The starting design was a 78-residue helical minibinder set against bL17, a protein of the bacterial large ribosomal subunit.

Target sequence: MLHRKKGRKFGRKRDQHKALLKSMARSLILHEKIKTTHAKAKELAPYVEKLITRAKKNNLQAHRMIARVLDDKPRKKLVNEITKKYDKRQGGYTRITRLGARKSDSAQMAIIEFV

Starting design: SPNVIEIEEVMARADERLRARGLSSLQEFFERMPNVPESSYPAAAAAAGGGSLSEADAKRIVRLFYEALDEAEEELEQ

Modelled complex:
Amino acid sequence: MLHRKKGRKFGRKRDQHKALLKSMARSLILHEKIKTTHAKAKELAPYVEKLITRAKKNNLQAHRMIARVLDDKPRKKLVNEITKKYDKRQGGYTRITRLGARKSDSAQMAIIEFV
Amino acid sequence: SPNVIEIEEVMARADERLRARGLSSLQEFFERMPNVPESSYPAAAAAAGGGSLSEADAKRIVRLFYEALDEAEEELEQ
Repeated sequence: MLHRKKGRKFGRKRDQHKALLKSMARSLILHEKIKTTHAKAKELAPYVEKLITRAKKNNLQAHRMIARVLDDKPRKKLVNEITKKYDKRQGGYTRITRLGARKSDSAQMAIIEFV
Repeated sequence: SPNVIEIEEVMARADERLRARGLSSLQEFFERMPNVPESSYPAAAAAAGGGSLSEADAKRIVRLFYEALDEAEEELEQ
């Protein structure tokens, strides 16, 4: 093993990054379609798809993981509505559509939505 | 797409509401409070502060943050 990350080096920065992803996932689940920067949409897609994959397993570990991420309202919507659409599908639950640059700051914008 | 909310706008409006109430930002909230359901807040409060924050107070504080998000989304959805 030439180089391997030791486990405690990303504590606070990782927590800040996770906090951003949690709030974005909450809004996506509640609205099923949101607009944000393309970079944020690309980070959010695998994060929320993991939540759906876990919800499909419907076991105690999955419930605990989802409860650490979502308050009750979006959690119930995820489990009872969104995840049921994808019983037969394995992955690819979101779609990202580029919108081009925002005029105020030239940020590359996108829509992320459930398929 | 009309009616598609923009996350950056939601967060900015929620932060304004929290600031008006003298509360921390959404980022600080999610960094400090484990993202747990309200039923788990007493355990989280005890771990963080040795039981200095009551269960009722912890629940109320967390509710205010989620209410700020809900209100911001509602404004932008309309």

Binder residues V4 to E8 lay along a target strand, with I5 and I7 making backbone hydrogen bonds to target K35, and E6 and E8 forming salt bridges with target R102 and K40. The binder's second helix brought F30 and E31 against a target helix, around Q16, A19 and S23. Its fourth helix placed Y66, L69 and D70 around target R26, and E73 and E77 beside target H31.

All structures and binding outcomes here came from computational prediction, and none was measured in an experiment. Each mutant was built on the running best and compared with it. Edits always refer to binder residues.

The first mutant combined E31Q, Y66M and D70L, and was predicted to bind far more weakly. No reliable pose emerged. E31 had hydrogen-bonded to target Q16, while Y66 and D70 had both met target R26. Leucine cannot replace the D70 salt bridge, a plausible cost, though the three edits could not be separated.

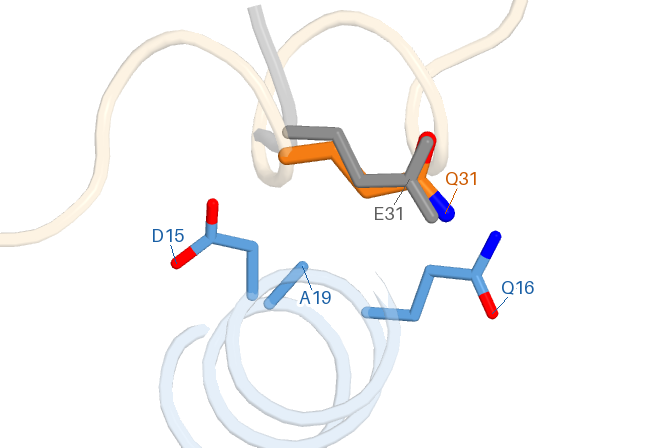
E31Q overlaid on the earlier pose near target D15, Q16 and A19, with the old side chain gray, the new one orange and target residues blue. Dashes in these pictures mark polar contacts in a single prediction; the description keeps to bonds found in a majority of the models.

F30L with L69A was predicted to be very harmful, and the binder could not be placed with confidence. F30 had covered target A19 and S23, and L69 had leaned on target R26. Shrinking both may have removed too much nonpolar contact along that helix.

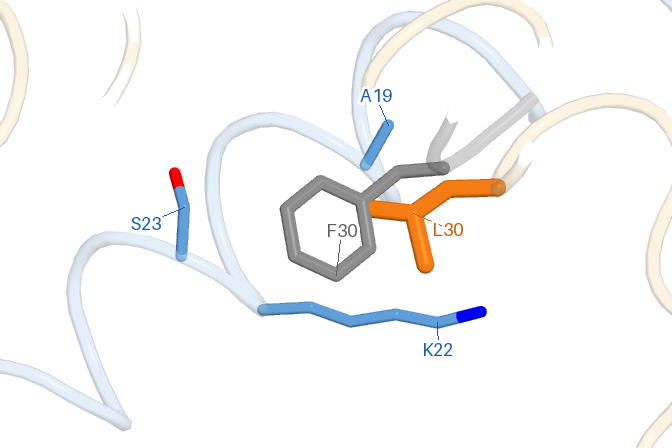
F30L overlaid on the earlier pose beside target A19, K22 and S23.

Much weaker binding was predicted for E6R with E8L, which gave no dependable pose. The glutamates had paired with target R102 and K40, and E8 had also hydrogen-bonded to target T36. Adding a positive charge while removing negative ones probably suited this basic patch poorly.

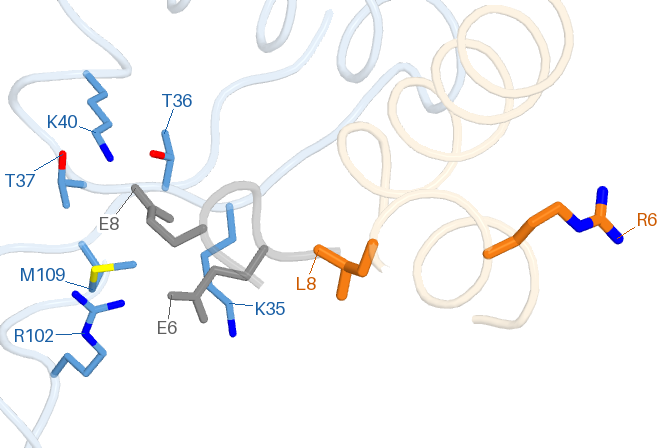
E6R and E8L overlaid on the earlier pose near target K35, T36, K40 and R102.

The mutant carrying I7T, Y66Q and E77T was predicted to bind far more weakly, with its placement uncertain. I7 had nestled among target M24, I34 and T36, Y66 had rested against target R26 and D71, and E77 had hydrogen-bonded to target H31. The smaller, polar replacements for isoleucine and tyrosine were plausible causes.

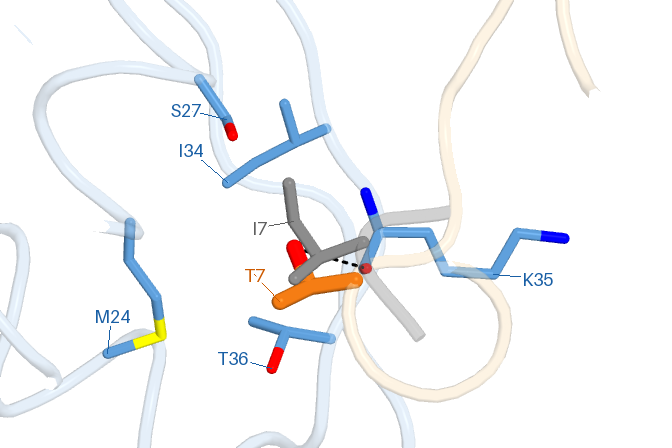
I7T beside target M24, I34, K35 and T36.

Q27L and P34L together were predicted to be helpful. Q27 had only grazed target Q16 and A19, whereas leucine settled against target A19 and L20, a natural nonpolar match. P34 had made no lasting contact, but L34 reached target D15 and K18. Both edits added contact and either could have contributed, even as binder E31 lost its hydrogen bond to target Q16 and sat near the like-charged target D15. This mutant became the running best.

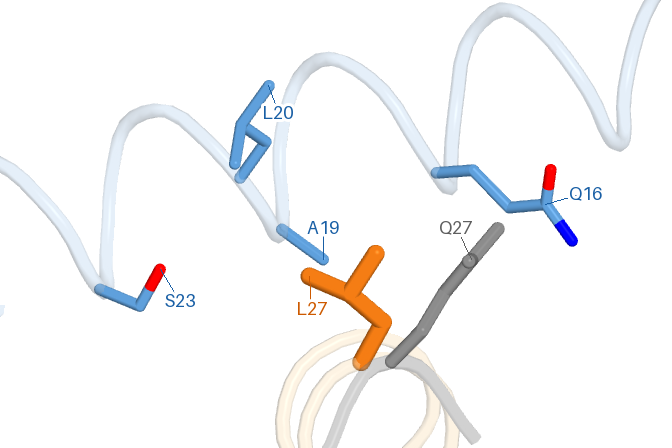
Q27L beside target Q16, A19, L20 and S23.

The combination of E8K, L27I and E31L was predicted to be very harmful. The pose shifted. E8, which by then bridged to both target K40 and R102, gave way to a lysine near the positive R102. I27 lost the leucine's hold on target A19 and L20, although L31 met target Q16 and A19. Charge repulsion and lost packing probably outweighed that gain.

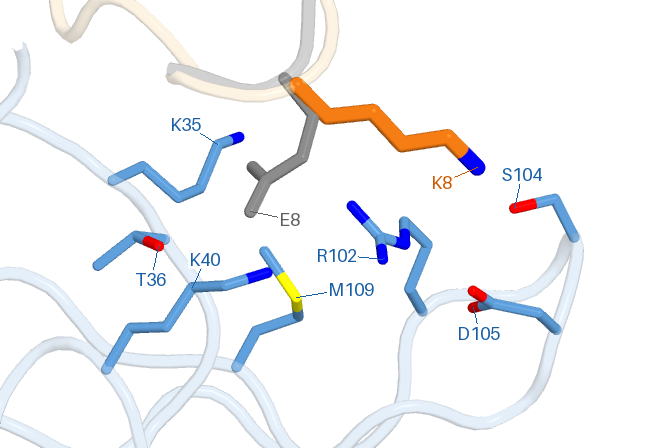
E8K near target T36, K40, R102 and D105.

F30V with E77Q was predicted to be harmless, leaving binding about the same. Valine gave up the ring's contacts with target A19, K22 and S23, while Q77 kept the hydrogen bond to target H31. Binder L27 also lost contact, but binder E28 reached target R12, and binder E31 moved from target D15 toward Q16 and A19. These changes may have offset one another. The running best was unchanged.

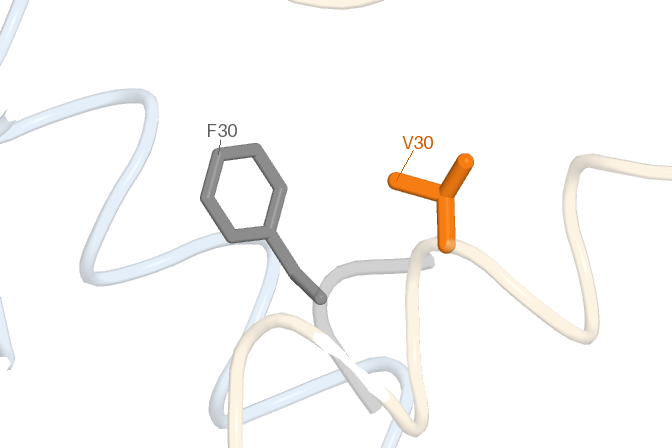
F30V with the old binder overlaid on the new pose, and no target residue near enough to draw.

For S1Q, I7N and F30A, the prediction was much weaker binding, without a trustworthy pose. S1 had made no steady contact, and F30 had just proved replaceable by valine. Suspicion therefore fell mostly on polar asparagine entering the nonpolar site by target M24 and I34, although alanine at position 30 might also have mattered.

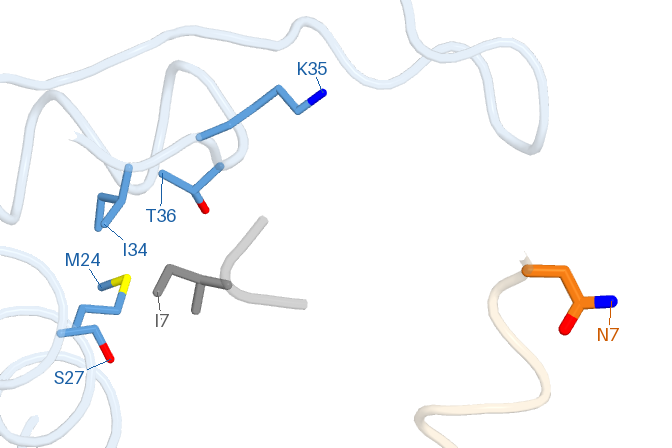
I7N overlaid on the earlier pose near target M24, I34, K35 and T36.

The mutant with M11I, S25T and E31S was predicted to bind more tightly. I11 only brushed target L20 and S23, where methionine had rested against L20, and position 25 stayed clear of the target. S31 kept the contact with target D15 without the opposing negative charge. That relief was the likeliest explanation, though it was not isolated, and binder E38 now lay near the acidic target D71. All three edits were carried forward.

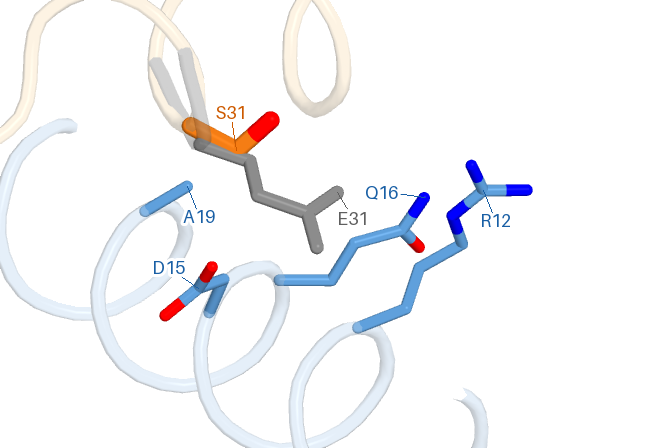
E31S near target R12, D15, Q16 and A19.

L27Y with E38K was predicted to be very harmful. Tyrosine touched target Q16 and A19 but no longer L20, and binder L34 lost target D15. Lysine removed E38's repulsion with target D71 and D72, but lost its hydrogen bond to the D72 backbone and lay against target R68, L70 and D71. A poor fit of the bulky ring may have outweighed any electrostatic benefit.

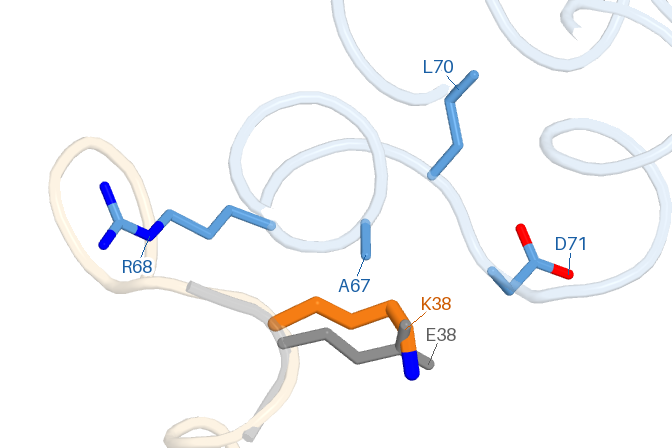
E38K near target A67, R68, L70 and D71, with the old binder overlaid on the new pose.

On its own, E77A was predicted to be harmless. In the running best, E77 made only glancing contact with target H31, and alanine made no steady contact at all. This edge position apparently contributed little, and the edit was not kept.

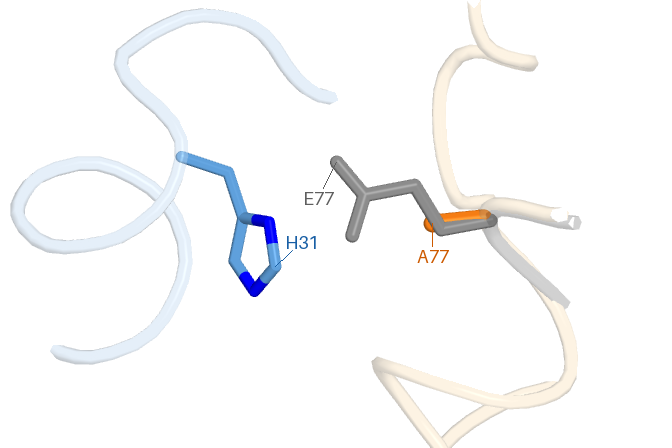
E77A beside target H31.

L27Q and S31E restored two starting residues and were predicted to weaken binding greatly. Both side chains met target Q16, in place of L27's contacts with target A19 and L20 and S31's with target D15. Because L34, I11 and T25 remained, the result suggested that positions 27 and 31, singly or together, mattered to the earlier gains.

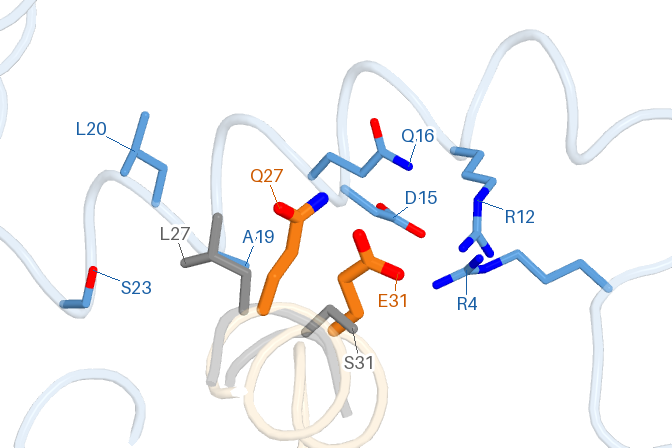
L27Q and S31E near target D15, Q16, A19 and L20.

A mutant bearing I5S, I7V and Y66M was predicted to bind far more weakly and found no convincing pose. I5 had lain against target H31 and I34, I7 against target M24 and T36, and Y66 against target R26 and D71. Trimming both isoleucines and removing the ring probably loosened separate anchors at once.

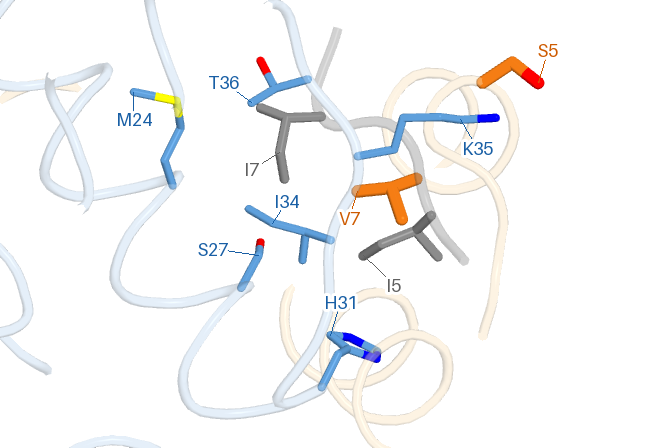
I5S and I7V overlaid on the earlier pose near target M24, H31, I34 and T36.

I7L with L27E was predicted to be harmful. L7 preserved the contacts with target M24 and T36 and the backbone bond to target K35. E27 touched target Q16 and L20 but lost A19, and binder E8 lost its bridge to target R102. A charge against the nonpolar L20 seemed the likelier problem, though leucine's different shape at position 7 could have contributed.

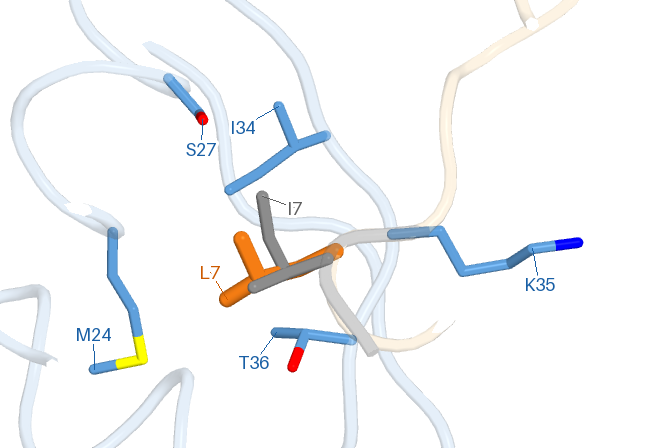
I7L beside target M24, I34, K35 and T36.

Weaker binding was predicted for E6G with E38D. Glycine lost the salt bridge to target R102 and the contact with target M109, scarcely reaching target K35, and binder E8 also let go of R102. D38 gained a salt bridge to target K22 but remained near the like-charged target D71. The losses around R102, perhaps with glycine's added flexibility, seemed to dominate.

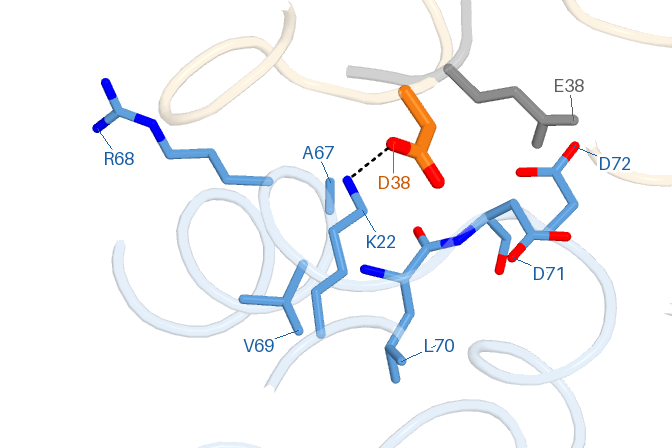
E38D near target K22, A67, D71 and D72.

The single edit I5T was predicted to be very harmful. Threonine kept the backbone hydrogen bond to target K35 but lost the side-chain contacts with target H31 and I34. Binder E8 also lost target R102, and binder F30 lost target S23. Backbone pairing apparently needed the support of a larger nonpolar side chain here.

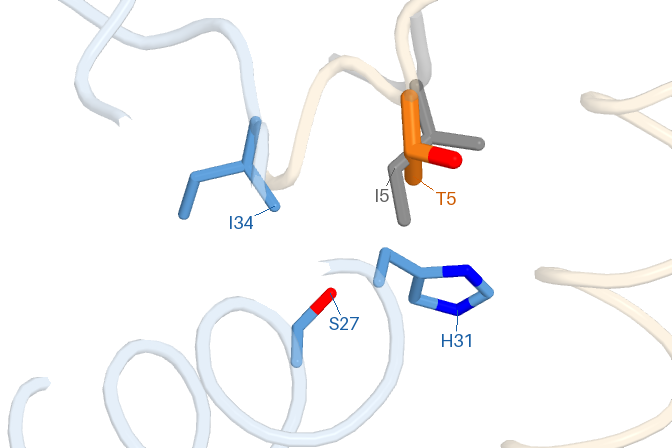
I5T near target S27, H31 and I34.

E6F alone was predicted to bind more weakly. The ring kept contact with target K35 and M109 and added target T36, but neither position 6 nor binder E8 now bridged to target R102. Binder I5 also slipped from target I34. As with glycine, the result suggested that this site favored a negative charge, for which bulk was no substitute.

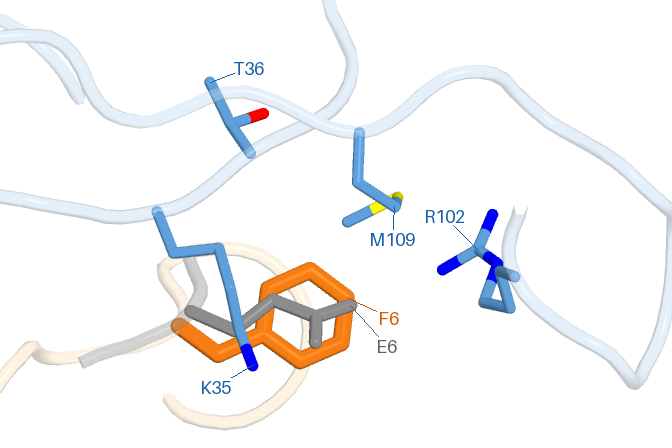
E6F beside target K35, T36, R102 and M109.

Y66F was predicted to be helpful and became the running best. Phenylalanine met target R26 and D71 just as tyrosine had, so its own contacts did not explain the gain. Elsewhere, binder E28 formed a salt bridge with target R12 and binder Y41 reached target D71. Removing the hydroxyl while keeping the ring may have allowed a slightly different seating.

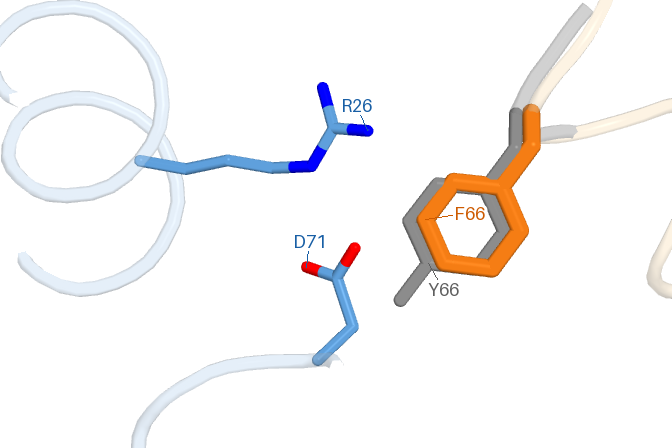
Y66F beside target R26 and D71.

That mutant was the best design overall, carrying M11I, S25T, Q27L, E31S, P34L and Y66F. It had a confidently modelled interface and was predicted to bind far more tightly than the start.

Final design: SPNVIEIEEVIARADERLRARGLSTLLEFFSRMLNVPESSYPAAAAAAGGGSLSEADAKRIVRLFFEALDEAEEELEQ

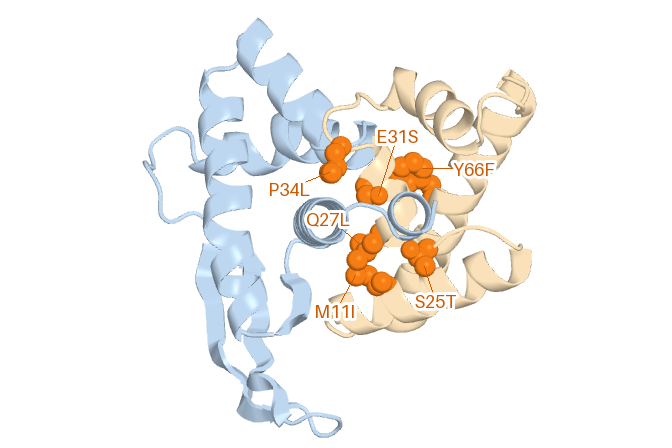
The whole final complex, with the target pale blue, the binder pale orange and the side chains that differ from the start as orange spheres.

For this target, the predictions favored a binder segment paired with the backbone at target K35 and supported by nonpolar side chains. Isoleucine at binder position 5, against target H31 and I34, had the clearest evidence. Isoleucine also appeared to suit position 7, by target M24 and I34, though it was only ever changed alongside other edits. Glutamates at binder positions 6 and 8 complemented target R102 and K40.

Along the target helix, the predictions favored leucine at binder position 27 against target A19 and L20, and a small neutral residue at 31 beside target D15. Leucine at 34 added contact, though its separate value was unknown. Around target R26, they favored phenylalanine over tyrosine at binder position 66, with L69 and D70 retained but never tested alone. Binder position 77 mattered little, and position 30 tolerated valine in one combination.

The changes to avoid, on these predictions, were small or polar residues at binder positions 5 and 7, loss or reversal of the negative charges at 6 and 8, polar or bulky replacements at 27, and probably an acid facing target D15 or loss of the ring at 66.